Minibinder replacements against a Rhodomicrobium FMN-binding protein

Target, the pyridoxamine 5'-phosphate oxidase-related FMN-binding protein from Rhodomicrobium: MDTHQQGFAKLVTMIDAIEVGMLTTADESGHMRSRPMATQRAEDGCLWFFTSRDSPKVEEIRKDCQVNVSYSDPANQIFVSVSGLARTLRDEAKIRKLWTGQAQRWFPEGPEDPRIALLSVEITAAEYWDVDACKMRELMKSNASPSELEAATEHKAMS

Starting minibinder, 63 residues: SRPPTALEKMITFFLMLEASYSSKNANVAGIVEEMREKYPEASEDELEKFRAVAEERKRRAQQ

The predicted pose of the binder on its target:
């Protein structure tokens, strides 16, 4: 397992019990806004979420894909900062793969509900609070610049 | 400060998920049963108050 895979595996372990992360986006004026998001899955170098297609955050991400997701569990001294590139997409197979009883209660029509948007955050950097070292420490960092990742992501996702 | 009541915890959890999903079409009865399982210390009075809050949030989201 290479260093990048080890960092991602540690990230997954740290946030596994933290159901909600704070997603920060920038609006058109550059004002940063945050809201809680239920993390559906951390896999494939991404954080995955469900949201409503009509949510204002979907348009904000379309205009500026640079985001942060922060996780905090003060009782266990876990603090994680994830920087990445957000996209929204409609991948019905992925939606079904990530489907949960919780999702079913909020989207009763099921995974085919056209209101569901799949939100991915492709991780460009992640940091955590290392209690023993008394400092923030790197979990992951992409070798490519955010601009290079953004370009590659747009070609792949057809967003 | 004091620890939150079961009712406060349930309402907070609902509002956090509402920020992610929207309550417009939510199955409130199913969510109440989830809250019963997640917060076994919640009284029936607290669960009924939670239901009323969730139903009102859903109603407003449909307007």
């Amino acid at each position: 397992m290479d260093t990048h895979q080890q960092g991602f595996a540690k990230l997954v372990t740290m946030i596994d019990a933290i159901e909600v992360g704070m997603l920060t986006t920038a609006d058109e004026s550059g004002h940063m806004r945050s809201r809680p998001m239920a993390t559906q899955r951390a896999e494939d170098g991404c954080l995955w979420f469900f949201t409503s297609r009509d949510s204002p955050k979907v348009e904000e991400i379309r205009k500026d894909c640079q985001v942060n997701v922060s996780y905090s569990d003060p009782a266990n001294q876990i603090f994680v900062s994830v920087s990445g590139l957000a996209r929204t997409l409609r991948d019905e197979a992925k939606i079904r793969k990530l489907w949960t009883g919780q999702a079913q209660r909020w989207f009763p029509e099921g995974p085919e509900d056209p209101r569901i948007a799949l939100l991915s955050v492709e991780i460009t950097a992640a940091e955590y609070w290392d209690v023993d070292a008394c400092k923030m420490r790197e979990l992951m960092k992409s070798n490519a610049s955010p601009s290079e990742l953004e370009a590659a992501t747009e070609h792949k996702a057809m967003s | 400060s004091r620890p939150p009541t079961a009712l406060e915890k349930m309402i907070t959890f609902f509002l956090m998920l509402e920020a992610s999903y929207s309550s417009k079409n939510a199955n409130v009865a199913g969510i109440v049963e989830e809250m019963r399982e997640k917060y076994p210390e919640a009284s029936e009075d607290e669960l009924e108050k939670f239901r009323a809050v969730a139903e009102e949030r859903k109603r407003r989201a449909q307007q």

All structures and binding effects described here are inferred by computation, and none is an experimental observation.

The site spans a target helix carrying Gln102, Arg105 and Trp106, strands carrying Val20, Pro36 to Gln40 and Phe50 to Ser52, and neighbors such as Glu19, Lys57 and Phe107. The binder's first helix sets Phe14, Leu17, Glu18 and Tyr21 against Trp106, while its Met16 and Ser20 meet the strands. The following loop and second helix reach Arg105 and Trp106, and binder Lys38 pairs with target Glu19.

The first candidate, M16I + S23K, is predicted to bind about as well as the start. Binder Ile16 covers target Val20 and Pro36, as methionine does. Where binder Ser23 only grazes target Trp106, lysine lies against Trp106 and Phe107 and forms a salt bridge with Asp113. It also approaches target Arg115, whose like charge may cancel the gain. The starting design is kept.

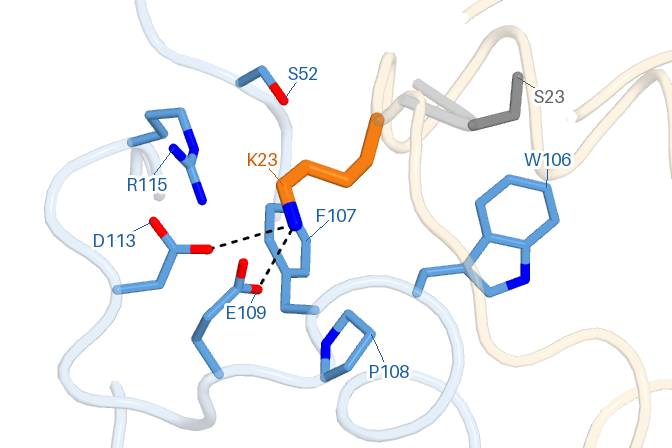
S23K, with the old side chain in gray, the new one in orange, and target residues including Trp106, Phe107, Asp113 and Arg115 in blue. Only one of the repeated predictions is pictured each time, with dashes for its possible hydrogen bonds; a bond that most other predictions lack is treated as absent in the text.

E18L + S23M is predicted to destabilize the complex severely and is dropped. Both replacements put hydrophobic side chains in place of polar ones near target Trp106. The binder can no longer be placed reliably, so there are no new contacts to explain the loss.

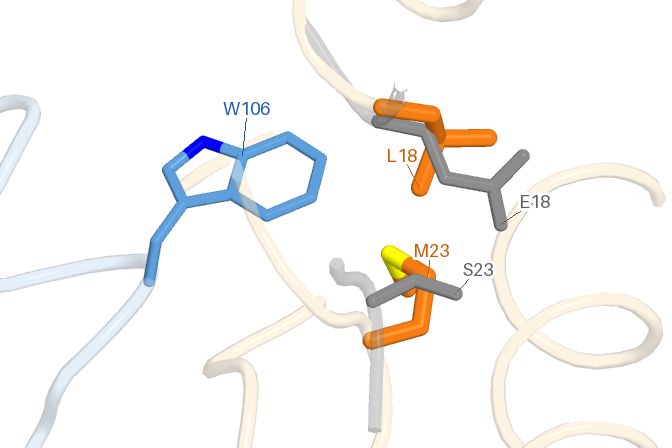
E18L + S23M beside target Trp106.

With N25I + E34Y, predicted affinity increases. Binder Asn25 makes only glancing contact, whereas isoleucine rests against target Arg105 and Trp106, plausibly covering nonpolar surface. Binder Tyr34 gives up the glutamate's salt bridge to Arg105, stays in contact with that residue and hydrogen bonds to target Glu19. Binder Tyr21 also gains a backbone hydrogen bond with target Ser52. Either replacement could be responsible, and the pair becomes the best design so far.

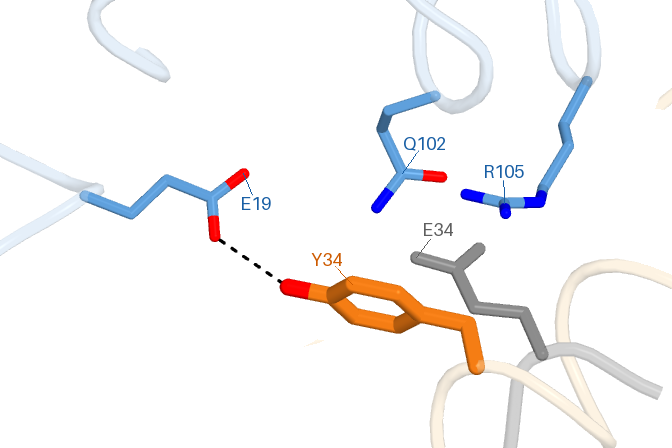
E34Y with target Glu19, Gln102 and Arg105.

The reversion Y34E is predicted to be tolerated, with essentially no change. Binder Glu34 recovers the salt bridge to target Arg105 and hydrogen bonds to Gln102, but trades the bond to target Glu19 for a nearby like charge. These effects may balance. Since this candidate differs from the start only by N25I, the isoleucine appears to account for the preceding gain. The best design so far keeps Tyr34.

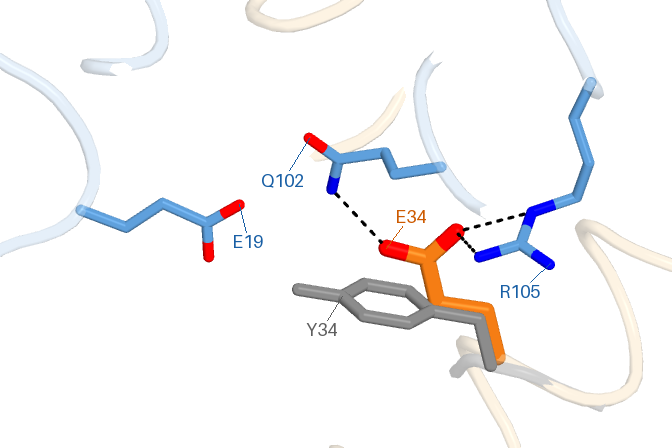
Y34E with target Glu19, Gln102 and Arg105.

L17M + S20M is strongly disfavored by the calculation and is discarded. In the best design so far, binder Leu17 touches target Trp106, and binder Ser20 fits against target Met37 and Ala38, hydrogen bonding to the Ala38 backbone. Methionine at 20 lacks the hydroxyl and may crowd the strand, but the candidate has no dependable bound model in which to check this.

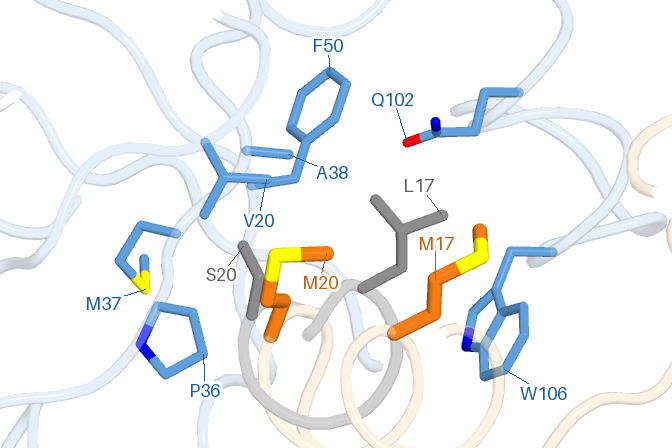
L17M + S20M near target Met37, Ala38, Phe50 and Trp106.

A26P is predicted to bind worse, so alanine stays. Binder Ala26 shares a backbone hydrogen bond with target Arg105 and touches Pro108. Proline contacts Trp106 and Pro108 but loses that bond, and neighboring binder Asn27 loses both its backbone bond and its packing with Arg105. The constrained proline ring probably bends the loop away from a useful alignment.

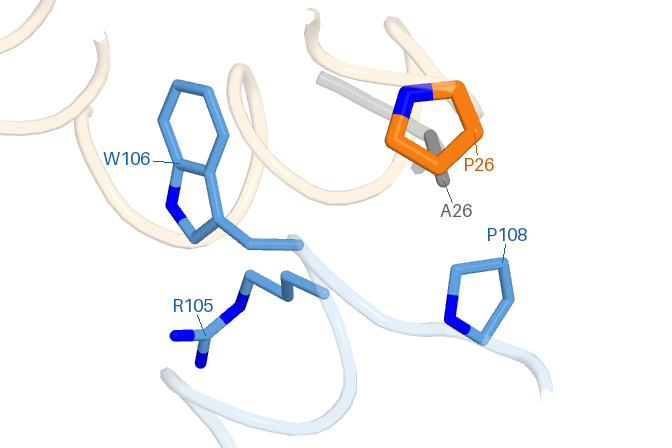
A26P with target Arg105, Trp106 and Pro108.

For Y21Q + S23V, predicted affinity decreases sharply. Binder Tyr21 ordinarily sits among target Phe50, Gln102, Ala103, Trp106 and Phe107, while binder Ser23 hydrogen bonds to target Arg115 and the Trp106 backbone. The candidate has no trustworthy placement. Removing both the aromatic ring and the serine hydroxyl is a likely cause, and neither replacement is kept.

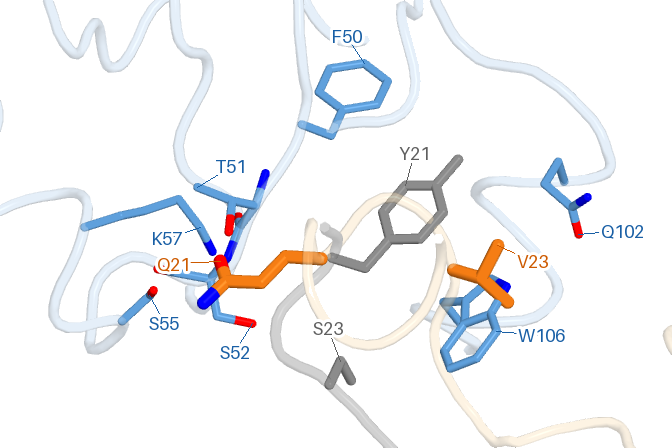
Y21Q + S23V laid onto the earlier design's pose, with target residues including Phe50, Ser52, Gln102 and Trp106.

S22D + Y34E is predicted to stabilize the complex and becomes the best design so far. Binder Ser22 hydrogen bonds to target Thr51, Ser55 and Lys57. Aspartate keeps the Ser55 bond and the backbone bond to Ser52, and settles against Ser55. Binder Glu34 again engages target Arg105 and Gln102, and binder Lys38 regains its salt bridge with target Glu19. Because Y34E alone is neutral, the gain points to Asp22. Its charge may suit the neighborhood of Lys57, although no salt bridge is modelled there.

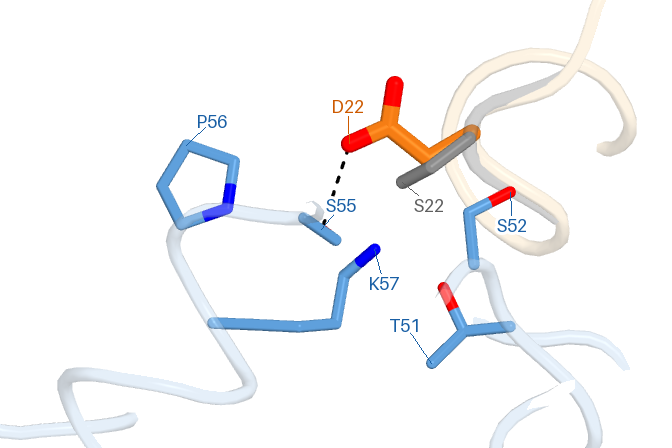
S22D with target Thr51, Ser52, Ser55 and Lys57.

F13E + D22S is predicted to be damaging and is set aside. Binder Phe13 lies against target Glu19 and Val20, and glutamate exchanges that packing for a negative charge close to Glu19. Binder Ser22 recovers its bonds to target Thr51 and Lys57. Charge repulsion and the removal of Asp22 may both contribute.

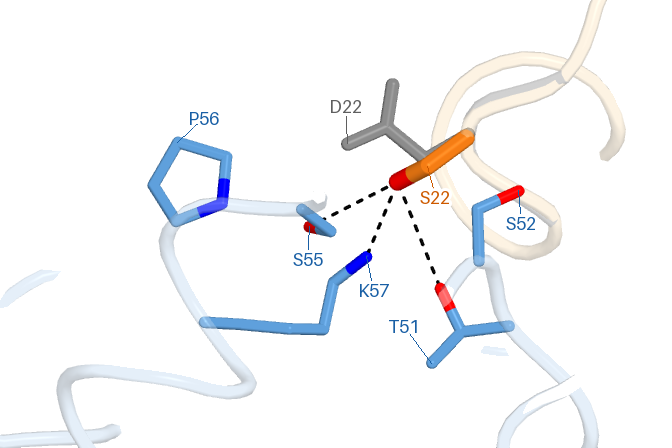
D22S with target Thr51, Ser52, Ser55 and Lys57.

The calculation disfavors A19S + S20E, and the pair is not kept. Binder Ser19 makes the same backbone bond to target Lys57 as alanine. Binder Glu20 preserves the serine's contacts and adds packing with target Ala38, while binder Phe13 slips off target Val20. These small changes do not clearly explain the result, though confining a charge against the strand could be costly.

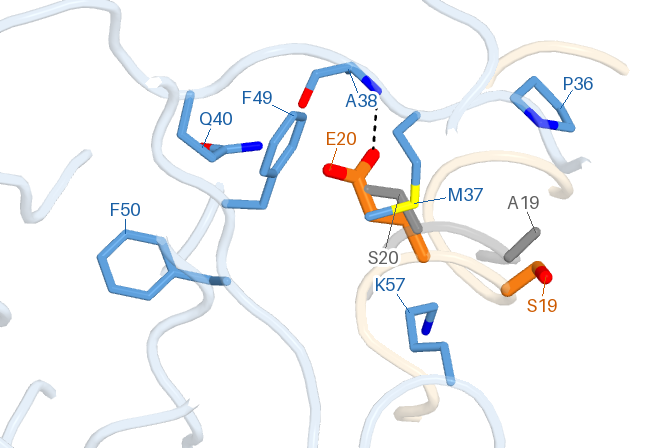
A19S + S20E near target Met37, Ala38, Phe50 and Lys57.

D22E is predicted to bind worse. The longer acid keeps its contacts with target Ser55 and gains a salt bridge to Lys57, but binder residues 21 and 22 each lose backbone hydrogen bonding to target Ser52. Close backbone fit seems to be worth more here than the added ion pair, and Asp22 stays.

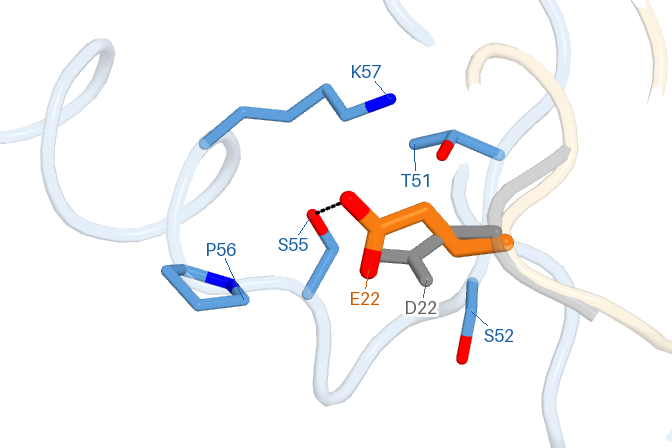
D22E with target Ser52, Ser55 and Lys57.

Y21N + I31M is predicted to destabilize the complex and is dropped. Binder Asn21 holds the backbone bonds to target Ser52 and still touches Trp106 and Phe107. It loses the tyrosine's packing with target Phe50, Gln102 and Ala103, along with the hydrogen bonds to Gln40 and Gln102. Binder Met31 reaches target Arg105 and Trp106 more fully than isoleucine, apparently without making up for a partly emptied pocket.

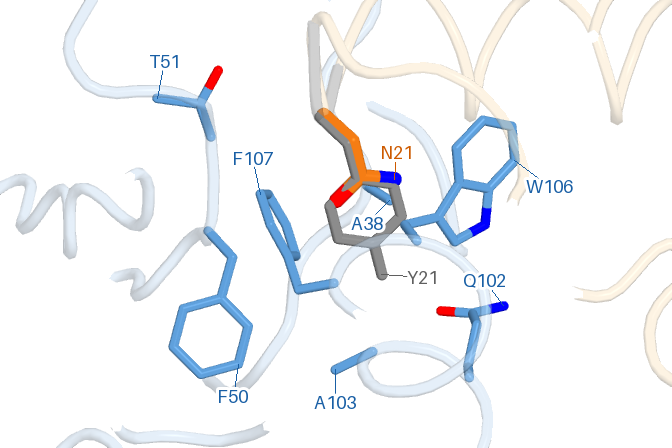
Y21N among target Phe50, Gln102, Ala103, Trp106 and Phe107.

D22G + A26L is predicted to be severely damaging, and neither replacement is carried forward. Binder Gly22 retains the backbone bond to target Ser52 but has no side chain for Ser55. Binder Leu26 only brushes target Arg105 and Pro108, and binder Asn27 loses its hold on Arg105, as it does with Pro26. Loosening both ends of the loop may explain the size of the loss.

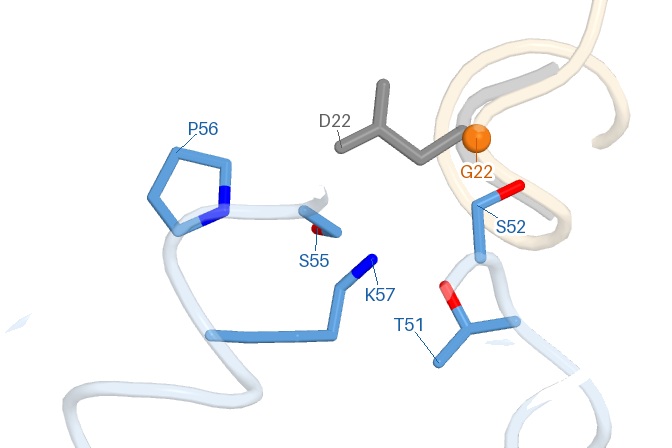
D22G with target Ser52, Ser55 and Lys57.

A26Y is predicted to be advantageous and is adopted into the best design so far. Binder Tyr26 exchanges alanine's contacts with target Arg105 and Pro108 for packing against Trp106. Binder Ser23 and Ile31 also close in on Trp106, and Ile31 on Arg105, while binder Ile25 loses its packing with both. Unlike the proline and leucine candidates, this one preserves the backbone bond from binder Asn27 to Arg105. The gain plausibly comes from enclosing the tryptophan while the loop stays anchored.

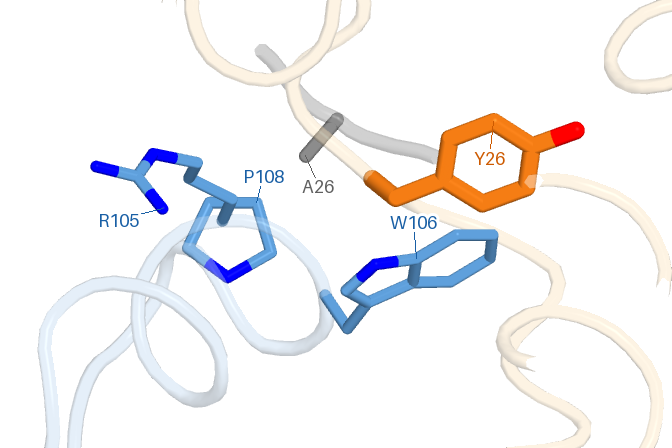
A26Y with target Arg105, Trp106 and Pro108.

F14Y + Y26F is predicted to bind far worse and is discarded. Binder Phe14 and Tyr26 both lie against target Trp106. After the replacements, Tyr14 has no persistent partner and Phe26 shifts to target Phe107. Adding a hydroxyl to one ring and removing it from the other seems enough to disturb the cluster around the tryptophan, though the two effects cannot be separated.

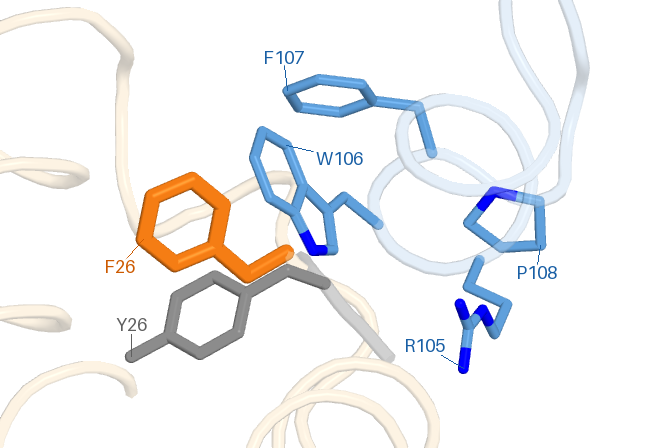
Y26F with target Arg105, Trp106, Phe107 and Pro108.

With M16I + L17V, predicted affinity decreases, so both original residues stay. Binder Ile16 still meets target Val20 and Pro36, and binder Val17 still meets target Gln102 and Trp106. However, binder Phe13 and Lys38 lose target Glu19, and binder Glu34 loses its bond to Gln102. Adjacent beta-branched residues, which suit helices less well, may shift how the binder sits. M16I is also part of the neutral first candidate, which casts some suspicion on Val17 without isolating it.

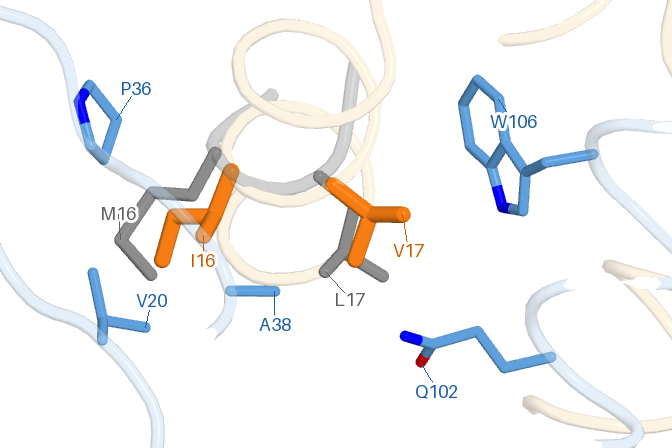
M16I + L17V with target Val20, Pro36, Gln102 and Trp106.

L17E + Y21F is disfavored by the calculation and is not kept. Binder Phe21 preserves the ring's packing but cannot make the tyrosine's hydrogen bonds to target Gln40 and Gln102. Binder Glu17 hydrogen bonds to target Gln102 and Trp106, where leucine offers nonpolar contact. Meanwhile binder Glu34 loses its Gln102 bond and binder Lys38 its salt bridge. The missing hydroxyl, the new charge or both could be responsible.

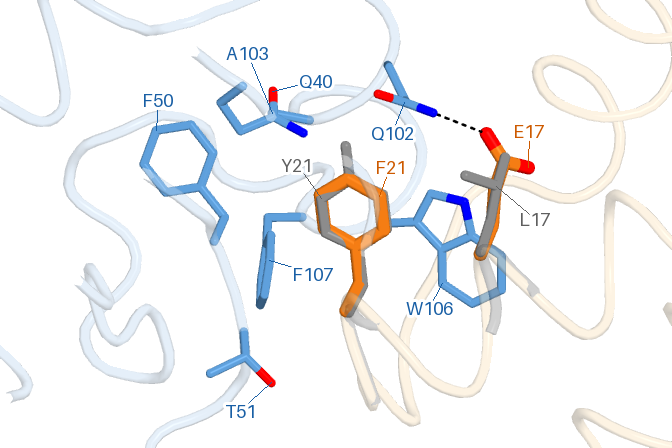
L17E + Y21F with target Gln40, Phe50, Gln102 and Trp106.

The best design overall carries S22D + N25I + A26Y, with position 34 back at glutamate. It is predicted to bind far better than the start, and its interface is modelled with confidence.

Final sequence: SRPPTALEKMITFFLMLEASYDSKIYNVAGIVEEMREKYPEASEDELEKFRAVAEERKRRAQQ

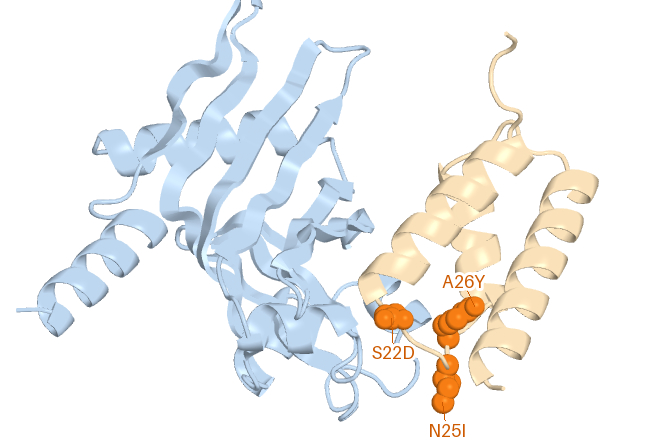
The whole final complex, with the target in pale blue, the binder in pale orange and the side chains of S22D + N25I + A26Y as orange spheres.

The predictions favor a binder that surrounds target Trp106, here with Phe14, Leu17, Glu18, Tyr21, Ser23, Tyr26 and Ile31. Binder Tyr21 appears central: its ring fills the space by target Phe50 and Phe107, its hydroxyl reaches Gln40 and Gln102, and its backbone pairs with Ser52. Along the target strands, the favored design offers a hydrophobic side chain at binder position 16 and a small polar one at 20.

In the binder loop, the calculation favors a short acid at 22 and tyrosine at 26, with Ser23 and Asn27 hydrogen bonded to the target backbone. Isoleucine at 25 is favored when introduced, although its packing does not persist beside Tyr26. Binder position 34 accepts glutamate or tyrosine against target Arg105, and binder Lys38 complements target Glu19.

The predictions argue against proline at 26 and a longer acid at 22. On the less certain evidence of paired replacements, they also discourage removing the ring at 21, placing a large side chain at 20, setting an acid at 13 beside target Glu19, and altering the aromatic residues around Trp106. An added salt bridge or hydrogen bond is no assurance of better predicted binding when existing backbone bonds or packing are lost with it.